# Tuning an antibody Fv against an ArsR-family regulator

The target is an ArsR-family DNA-binding transcriptional regulator from Bacteroidota.

Target sequence: MDVFQAIADPTRRQIISLLANASLPVNAVAHNFDMTRPAISKHLRILTKCGLVTIRKEGRERYCTVVLSQLAAIGHWVIQYQHFWTDVPDPAAYRRPTYKRRKDDQ

Starting Fv, with heavy chain (HC) and light chain (LC) each numbered sequentially: VH: QITLKESGPTLVKPTQTLTLTCTFSGFSLSDDGVVASWIRQPPGKALEWLASIYESGDKYNNPSLKSRLTVTKDTSKNQVVLTMTNMDPVDTATYYCARFQYNDDGDYDETVWGQGTLVTVSS VL: DIQMTQSPSSLSTSVGDRVTITCRASQGVSDFLAWYQQKPGKAPKLLIYAASKLASGVASRFSGSGSGTDFTFTISSLQPEDVATYFCQQLLSYPLTFGQGTKLEIK

Predicted structure:
């Protein structure tokens, strides 16, 4: 699966946005979604196989880091057609996903 | 050989708190990919997921039951405990514990259920 | 919440017949779908996981197919011991949800 296919899924785009803010443990990524951990892990595996995410063990945790340079091919492709979108919304108005607290009870 | 056994009261009065214990044999609650779940089935009706707890201790409760549910685990005893407050006659059901196993591919390729315990809520 | 709608609710057919049960999700669940068999007074037994994969020790007459929202469970040749209620379950997102069940009987 190439980078274009990998980002076609909205969940994977949200994961990338989340990790652009900080490297996070897999469990912390999962807490930002209403999905099961195996479902999020499958998305992370897809992102890892295409090189958009790396996972490294630090102590007991597996930390996810996005490799933003792997988005360059997408940027290069999009820029070819930039003149068709002279009024494209300001990217700064796009709100990044925020890190959610764990859902716990007492 | 993996086995699960639910234990606890079979008769509960309305407004009381139900506490059920699931005891696991043949595996550890700390094993990778293990998810312990509570699921109930009212007589003649569909199964309803109640709560899950992961090997990491992460837990998820059915939001339709909100703060009524507490799930905890005791790894040293290989037990998972469900507490459900403010019981009502509509909560009468067979309560199952189950072990869901997921693999590195993200597939739930093994699921083992306890035999279940019928809990009746009536005056 | 993802609703699982199962059909038919009941089915009566003959030994040797092909049985087909469908399950529809209100939202896409990819292949995170399981099929269970439940006999009276017993806990559910896993038959199919990941929409189409046969669980260990399960007879090859059972199969599943589908992805996304539409799923099919098939018994290629019904046997007397297959009398049971069959359920689908999605395992993509919380709350985990089950179909209402299909009661299978032999004529």
């Amino acid at each position: 699966m190439d980078v274009f296919q990998a980002i076609a899924d909205p969940t994977r785009r949200q994961i990338i946005s989340l990790l652009a803010n900080a490297s996070l443990p897999v469990n912390a990524v999962a807490h930002n979604f209403d999905m099961t951990r195996p479902a999020i892990s499958k998305h992370l595996r897809i992102l890892t196989k295409c090189g958009l995410v790396t996972i490294r063990k630090e102590g007991r945790e597996r930390y996810c880091t996005v490799v933003l340079s792997q988005l360059a091919a997408i940027g290069h492709w999009v820029i070819q057609y930039q003149h068709f979108w002279t009024d494209v919304p300001d990217p700064a108005a796009y709100r990044r996903p925020t890190y959610k607290r764990r859902k716990d009870d007492q | 050989q993996i086995t699960l056994k639910e234990s606890g009261p079979t008769l509960v009065k309305p407004t009381q708190t139900l506490t059920l214990t699931c005891t696991f044999s043949g595996f550890s609650l700390s094993d990778d990919g293990v998810v312990a779940s509570w699921i109930r089935q009212p007589p003649g009706k569909a199964l309803e997921w109640l709560a899950s707890i992961y090997e990491s201790g992460d837990k998820y409760n059915n939001p339709s039951l909100k703060s009524r549910l507490t799930v905890t685990k005791d790894t040293s005893k290989n037990q998972v405990v469900l507490t459900m407050t403010n019981m009502d006659p509509v909560d009468t059901a067979t309560y199952y514990c189950a072990r869901f196993q997921y693999n590195d591919d993200g597939d739930y390729d093994e699921t083992v259920w306890g035999q279940g315990t019928l809990v009746t809520v009536s005056s | 919440d993802i609703q699982m709608t199962q059909s038919p609710s009941s089915l009566s057919t003959s030994v040797g017949d092909r049985v087909t049960i469908t399950c529809r999700a209100s939202q896409g669940v990819s292949d995170f779908l399981a099929w269970y068999q439940q006999k009276p007074g017993k806990a559910p037994k896993l038959l199919i996981y990941a929409a189409s994969k046969l669980a260990s020790g399960v007879a090859s007459r059972f199969s599943g197919s589908g992805s996304g929202t539409d799923f099919t469970f098939t018994i290629s040749s019904l046997q007397p011991e297959d009398v049971a209620t069959y359920f689908c379950q999605q395992l993509l997102s919380y709350p985990l949800t089950f179909g209402q069940g299909t009661k299978l009987e032999i004529k």

All structures and outcomes here are computed, so binding is predicted from how a model scores the interface and is never measured.

## Design 1: LC Leu92Tyr

LC Leu92Tyr, in CDR-L3, is predicted to be very helpful relative to the starting Fv. The leucine rests against target Met35 and makes a main-chain hydrogen bond with Thr36. Tyrosine preserves this, adds backbone bonding to Thr36, covers Ala39 and hydrogen-bonds to His43. A larger side chain with a polar tip seems to suit this partly nonpolar patch. Elsewhere, HC Tyr60 meets target His31, and target Lys42 trades HC Asp107 for LC Ser30. This becomes the running best.

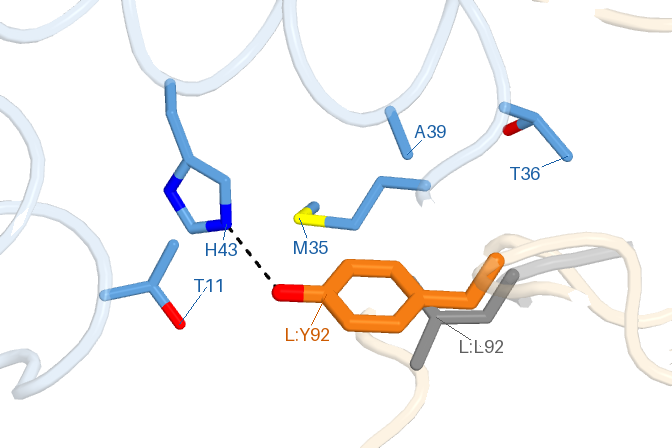
LC Leu92Tyr, with the old side chain gray, the new one orange, and target Thr11, Met35, Thr36, Ala39 and His43 blue. Throughout, dashed lines are the polar contacts of just the one model drawn; the text goes by what most predictions agree on, which may be fewer bonds.

## Design 2: HC Tyr102Leu

With HC Tyr102Leu in CDR-H3, the design is far inferior by the score and is dropped. Either side chain lies against target Arg37 and Pro38, so the local contacts do not explain the result. HC Asp58 does lose its salt bridge to Arg37, which may contribute.

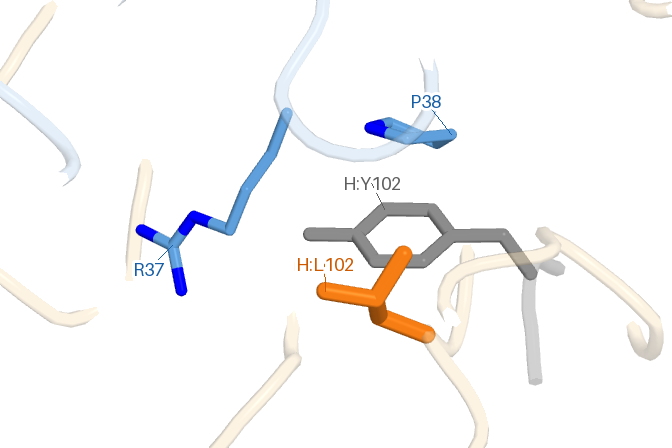
HC Tyr102Leu beside target Arg37 and Pro38.

## Design 3: HC Tyr54Asp + HC Tyr102Asp

HC Tyr54Asp + HC Tyr102Asp is predicted to be harmful. In CDR-H2, HC Tyr54 lies along target Arg37 and hydrogen-bonds to its backbone, whereas the short aspartate finds no lasting partner. HC Asp102 stays against Pro38 and forms a salt bridge with Arg37, but the bridge from HC Asp58 disappears. The new charge pair apparently cannot cover the losses, and design 1 remains the running best.

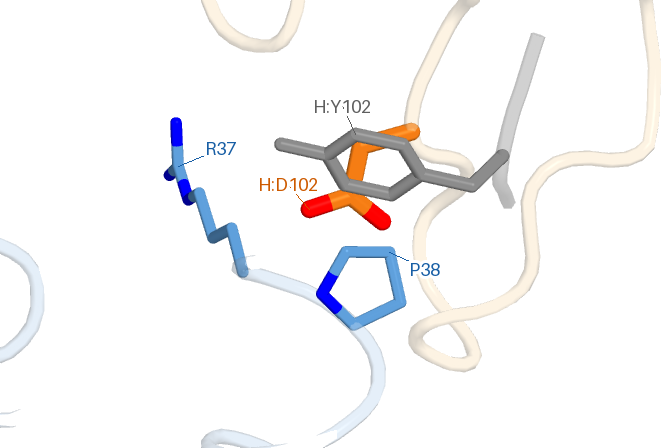
HC Tyr102Asp with target Arg37 and Pro38.

## Design 4: HC Tyr102Leu + HC Gly106Asp + HC Tyr108Phe + LC Ser30Asp

The combination HC Tyr102Leu + HC Gly106Asp + HC Tyr108Phe + LC Ser30Asp is superior by the score and becomes the running best. In CDR-H3, HC Gly106 only grazes target Pro38, while aspartate forms salt bridges with Arg37 and Arg62 and a hydrogen bond with Ser41. In CDR-L1, LC Asp30 turns a hydrogen bond to target Lys42 into a salt bridge. HC Leu102 and HC Phe108 pack as the tyrosines do.

Further off, HC Ser30 and HC Asp32 engage target Arg60, and HC Ser56 reaches Asn27. HC Asp58 releases Arg37, and LC Tyr92 releases His43. The added acids plausibly complement this basic surface, but the result cannot be assigned to any one mutation. In particular, HC Tyr102Leu is carried forward without evidence that it helps.

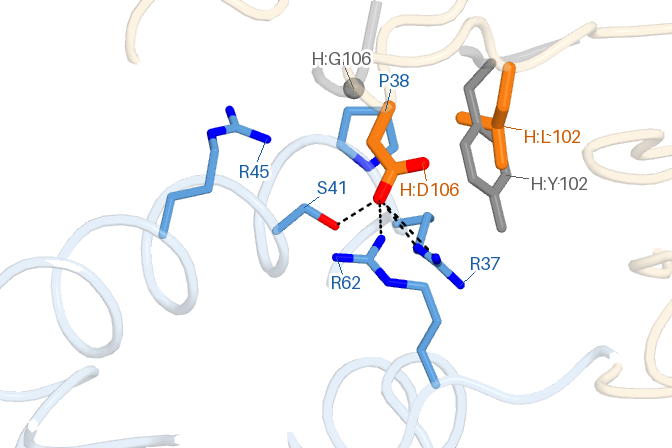
HC Gly106Asp and HC Tyr102Leu near target Arg37, Pro38, Ser41 and Arg62, with the old binder overlaid on the new pose.

## Design 5: HC Ser30Gln

HC Ser30Gln, in CDR-H1, is predicted to be harmless but brings no gain, so serine stays. Both residues hydrogen-bond to target Arg60 through their own backbone, which probably explains why the side chain matters little.

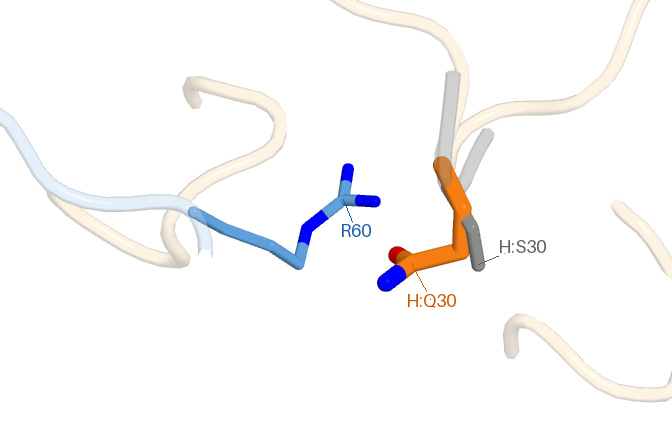
HC Ser30Gln next to target Arg60.

## Design 6: HC Lys59Thr + LC Phe32Ala + LC Tyr92Leu + LC Tyr94Ser

Together, HC Lys59Thr + LC Phe32Ala + LC Tyr92Leu + LC Tyr94Ser are predicted to be very harmful, and none is kept. LC Ala32 retains target Lys42 but loses Pro38 and Ala39. LC Leu92 leaves Met35, Thr36 and Ala39 for Lys42, and LC Ser94 loses the tyrosine's hold on Asp34 through Thr36. HC Thr59 gives up only a faint contact with His31.

The whole pose shifts, with HC Tyr60 moving onto target Met35 and Thr36. Removing so much aromatic surface at once likely unseats the light chain, main-chain bonds included.

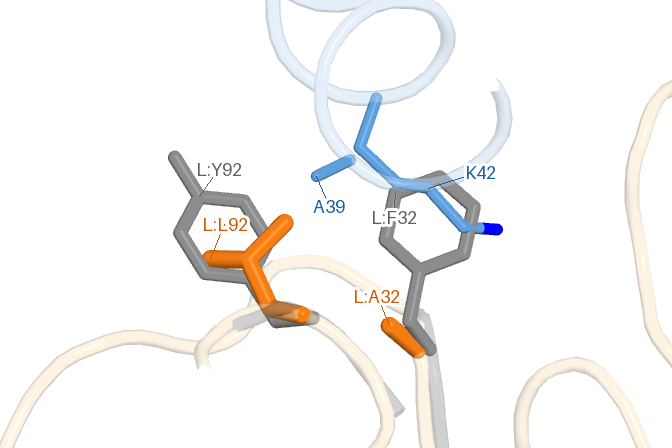
LC Tyr92Leu and LC Phe32Ala by target Ala39 and Lys42, with the old binder superposed on the new pose.

## Design 7: HC Asp106Gly

The reversion HC Asp106Gly is inferior by the score. Glycine only brushes target Pro38, and the aspartate's links to Arg37, Ser41 and Arg62 vanish, as do the CDR-H1 contacts with Arg60. New bonds from HC Glu55 to Arg37 and LC Tyr92 to His43 evidently fall short of compensating. This isolates one mutation from design 4 and shows that the aspartate contributes to predicted binding, so it stays.

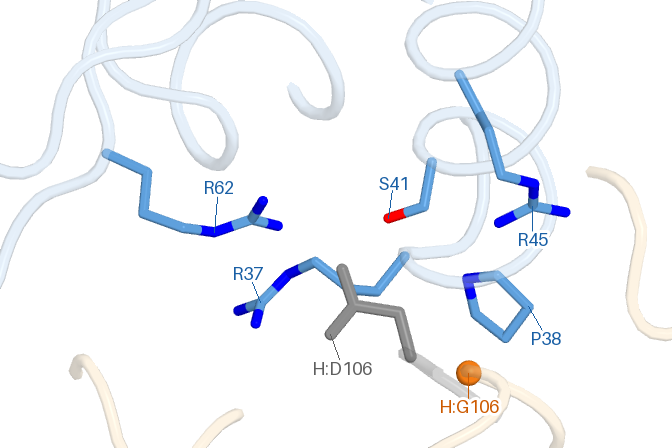
HC Asp106Gly among target Arg37, Pro38, Ser41, Arg45 and Arg62.

## Design 8: HC Tyr60Ser

HC Tyr60Ser, in CDR-H2, is predicted to be harmful and is set aside. Tyrosine leans on target His31 and hydrogen-bonds to its backbone, while serine makes no stable contact. It still has a hydroxyl, but presumably lacks the reach and packing surface that the ring supplies.

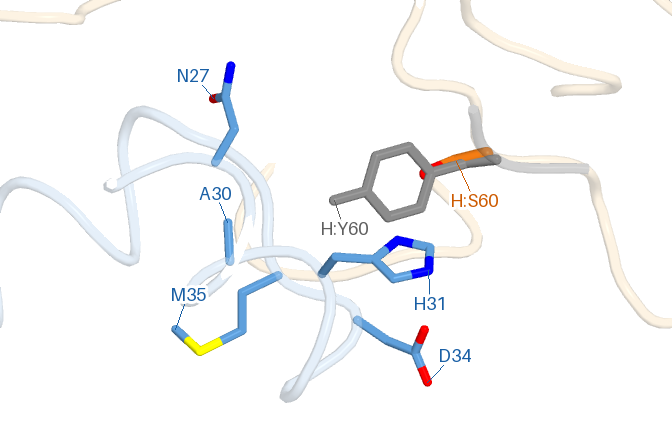
HC Tyr60Ser with target Asn27, Ala30, His31, Asp34 and Met35.

## Design 9: HC Tyr54Arg

By the score, HC Tyr54Arg is inferior to the running best, still design 4. Arginine abandons the tyrosine's packing and hydrogen bond at target Arg37 and bonds to Asn27 instead. HC Ser56 loses its own bond to Asn27 and HC Tyr60 its bond to His31, although LC Tyr92 regains His43. Losing the ring is a likely cause, and a positive charge near Arg37 may add to the cost.

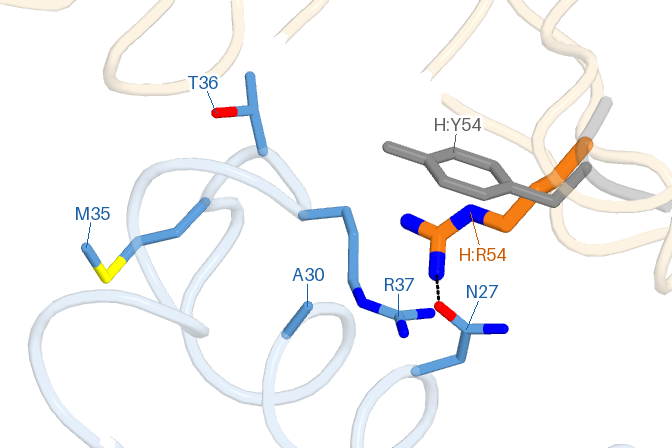
HC Tyr54Arg near target Asn27, Ala30 and Arg37.

## Design 10: HC Tyr54Asp + HC Phe108Tyr + LC Leu91Gln + LC Tyr92Leu

The set HC Tyr54Asp + HC Phe108Tyr + LC Leu91Gln + LC Tyr92Leu is predicted to be harmful and is discarded. HC Tyr108 still sits on target Pro38, and LC Gln91 keeps the backbone bond to Thr36. HC Asp54, however, loses Arg37, and LC Leu92 holds Thr36 without covering Met35 or Ala39. The missing tyrosines are the likeliest culprits, in line with designs 1 and 9.

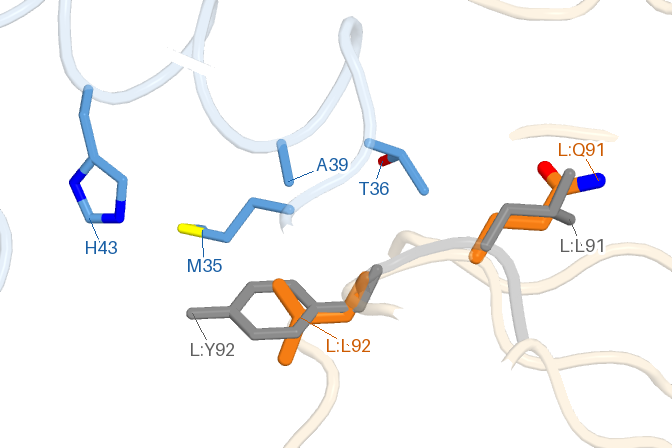
LC Tyr92Leu and LC Leu91Gln beside target Met35, Thr36, Ala39 and His43.

## Design 11: LC Asp31Tyr + LC Tyr94Ser

LC Asp31Tyr + LC Tyr94Ser comes out inferior by the score and is not adopted. LC Asp31 hardly reaches target Lys42, whereas tyrosine packs against it and hydrogen-bonds to Arg45. LC Ser94 keeps the main-chain bond with target Asp34 but loses the ring's packing across Asp34, Met35 and Thr36. HC Tyr60 also loses its bond to His31. These losses seem to outweigh the gains in CDR-L1.

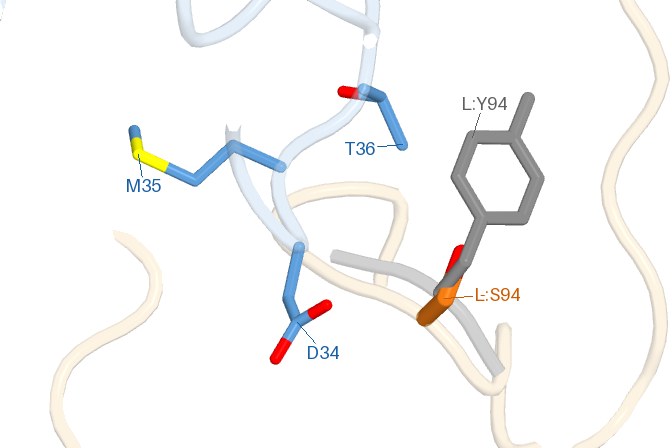
LC Tyr94Ser alongside target Asp34, Met35 and Thr36.

## Design 12: HC Asp58Tyr + HC Asp106Gln

Pairing HC Asp58Tyr + HC Asp106Gln is predicted to be harmless, scoring about level with the running best, which stays. HC Tyr58 turns marginal contacts into packing against target Asn27, Ala28 and His31. HC Gln106 loses the salt bridges but still hydrogen-bonds to Arg37 and touches Ser41. Either a neutral polar residue suffices there or the new ring offsets a loss; this pair cannot tell us which.

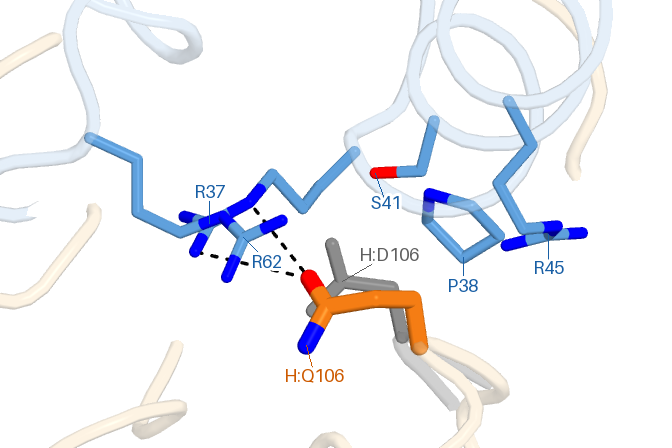
HC Asp106Gln with target Arg37, Pro38, Ser41, Arg45 and Arg62.

## Design 13: LC Asp31Ser + LC Phe32Asp

LC Asp31Ser + LC Phe32Asp is predicted to be helpful, and both mutations enter the running best. LC position 31 stays at the fringe of target Lys42. LC Asp32 keeps the phenylalanine's packing against Pro38 and Ala39 and forms a salt bridge with Lys42. That lysine leaves LC Asp30 and also pairs with HC Asp107, while LC Tyr92 recovers its bond to His43. The loop's net charge is unchanged, which suggests that placement of the acid is what matters.

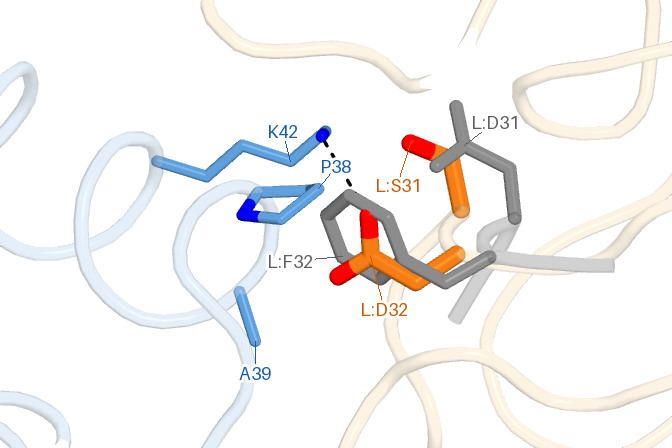
LC Phe32Asp and LC Asp31Ser near target Pro38, Ala39 and Lys42.

## Design 14: HC Tyr54Glu + HC Lys59Tyr + HC Asp106Tyr + LC Tyr92Thr

HC Tyr54Glu + HC Lys59Tyr + HC Asp106Tyr + LC Tyr92Thr is far inferior by the score, so design 13 stands. HC Glu54 gains a salt bridge to target Arg37 but loses the bond to its backbone, and HC Tyr59 loses a backbone bond to His31. HC Tyr106 replaces polar bonds with packing alone, against Val26, Arg37, Ser41 and Arg62. LC Thr92 no longer reaches Met35 or His43. The damage may be spread across several of these sites.

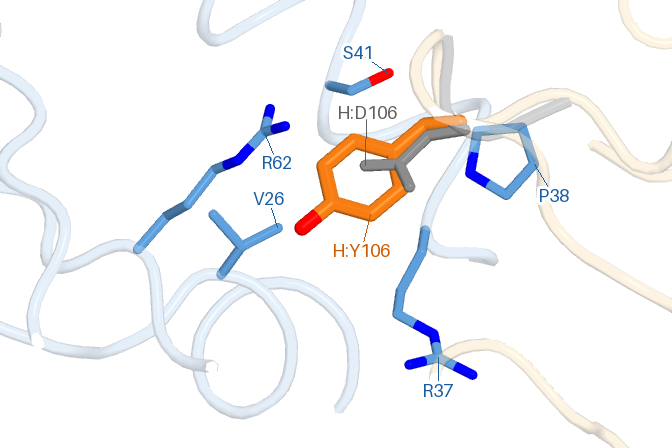
HC Asp106Tyr among target Val26, Arg37, Ser41 and Arg62, with the old binder overlaid on the new pose.

## Design 15: LC Asp30Lys + LC Asp32Phe + LC Tyr94His + LC Leu96Tyr

Combining LC Asp30Lys + LC Asp32Phe + LC Tyr94His + LC Leu96Tyr is predicted to be very harmful, and nothing carries forward. The model cannot place this variant reliably, so its contacts are unknown. In the running best, LC Asp32 pairs with target Lys42 and LC Tyr94 covers Met35 and Thr36, while LC Asp30 and LC Leu96 merely skim His43 and Thr36, respectively. A more positive CDR-L1 could be repelled by this basic helix, but that is conjecture.

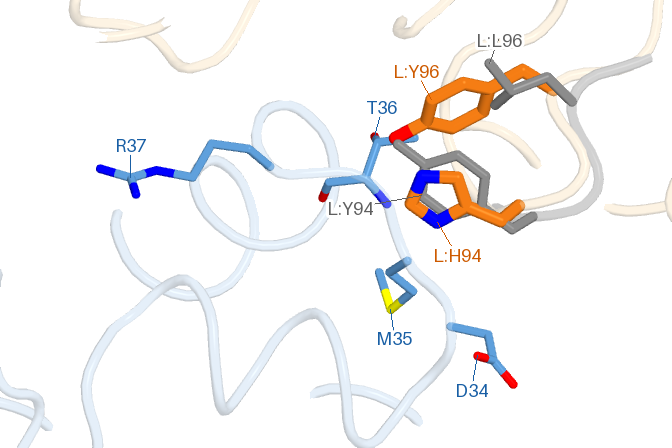
LC Tyr94His and LC Leu96Tyr by target Asp34 through Arg37, with the variant placed on the earlier design's pose.

## Design 16: HC Ser56Leu + HC Tyr60His + HC Asp106Met + LC Tyr94Arg

The score rates HC Ser56Leu + HC Tyr60His + HC Asp106Met + LC Tyr94Arg as far inferior, leaving the running best unchanged. HC Leu56 loses the hydrogen bond to target Asn27, and HC His60 scarcely reaches His31. HC Met106 lies against Pro38, Ser41 and Lys42 without the salt bridge to Arg37. LC Arg94 exchanges packing for hydrogen bonds to the backbone of target Phe33 and Met35.

Target Arg37 also loses its bond from HC Tyr54 and its contact with HC Leu102. New salt bridges, from HC Glu55 to Arg37 and HC Asp105 to Arg45, apparently cannot repair such broad disruption.

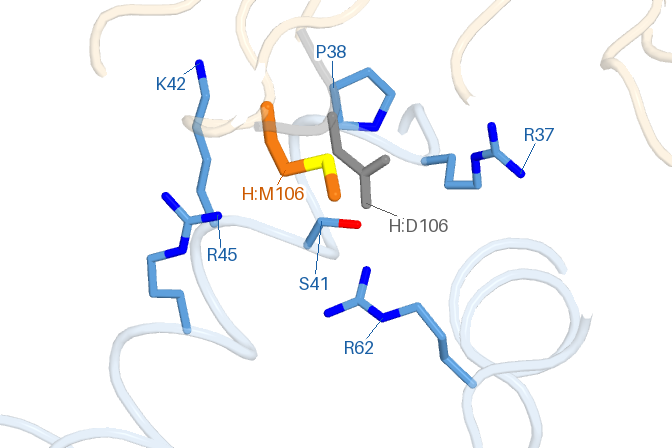
HC Asp106Met near target Arg37, Pro38, Ser41 and Lys42.

## Design 17: HC Tyr54Asp + HC Leu102Asp + LC Leu91Gln + LC Tyr92Leu

HC Tyr54Asp + HC Leu102Asp + LC Leu91Gln + LC Tyr92Leu is predicted to be harmful and is dropped. HC Asp54 again loses target Arg37. HC Asp102 forms a salt bridge with that arginine, as do HC Asp32 and HC Glu55, but HC Asp106 lets go, as though the acids compete for it. LC Gln91 preserves the backbone bond to Thr36, while LC Leu92 loses Met35 and His43. Extra charge pairs seem a poor exchange for the tyrosines.

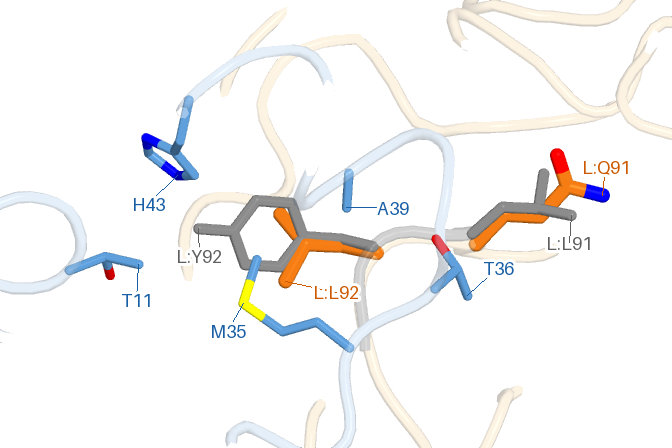
LC Tyr92Leu and LC Leu91Gln with target Thr11, Met35, Thr36, Ala39 and His43.

## Design 18: LC Leu91Tyr

On its own, LC Leu91Tyr is predicted to be harmless, with no real change, so leucine stays. The backbone bond to target Thr36 persists, and the ring adds contact with Pro38 to no evident benefit. This position probably works mainly through its main chain.

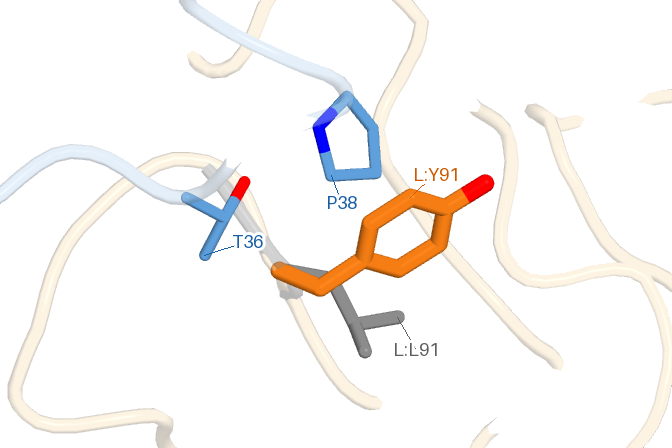
LC Leu91Tyr beside target Thr36 and Pro38, with the old binder superposed on the new pose.

## What this target wants from a binder

The overall best is design 13, far superior to the start by the score. It carries HC Tyr102Leu + HC Gly106Asp + HC Tyr108Phe + LC Ser30Asp + LC Asp31Ser + LC Phe32Asp + LC Leu92Tyr.

Final sequence: VH: QITLKESGPTLVKPTQTLTLTCTFSGFSLSDDGVVASWIRQPPGKALEWLASIYESGDKYNNPSLKSRLTVTKDTSKNQVVLTMTNMDPVDTATYYCARFQLNDDDDFDETVWGQGTLVTVSS VL: DIQMTQSPSSLSTSVGDRVTITCRASQGVDSDLAWYQQKPGKAPKLLIYAASKLASGVASRFSGSGSGTDFTFTISSLQPEDVATYFCQQLYSYPLTFGQGTKLEIK

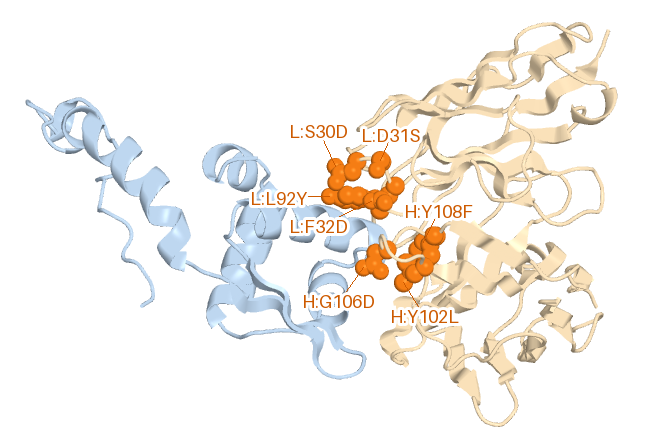
The final complex, with the target pale blue, the binder pale orange and side chains that differ from the start as orange spheres.

The predictions favor tyrosines that combine packing with hydrogen bonding: LC Tyr92 at target Met35, Ala39 and His43, HC Tyr54 at Arg37, and HC Tyr60 at His31. Single mutations support each of these. LC Tyr94, over Met35 and Thr36, also looks important, though it changes only alongside other residues. The CDR-L3 backbone bonds to target Asp34 and Thr36, and at LC 91 and HC 30, where the contact is through the main chain, the single substitutions tried are tolerated.

They also favor well-placed acids facing the basic helix: HC Asp106 at target Arg37 and Ser41, and LC Asp32, introduced with LC Ser31, at Lys42. Glutamine may serve at HC 106, at least together with HC Tyr58. HC Leu102 and HC Phe108 cover target Pro38, though neither is shown to improve on tyrosine, and the leucine alone is predicted to be very harmful in the earlier background.

The predictions disfavor shrinking the key tyrosines or trading them for charges, even when new salt bridges appear. Designs that add positive residues at this interface or put bulky, largely nonpolar ones at HC 106 also fare poorly, although most of that evidence comes from combined mutations.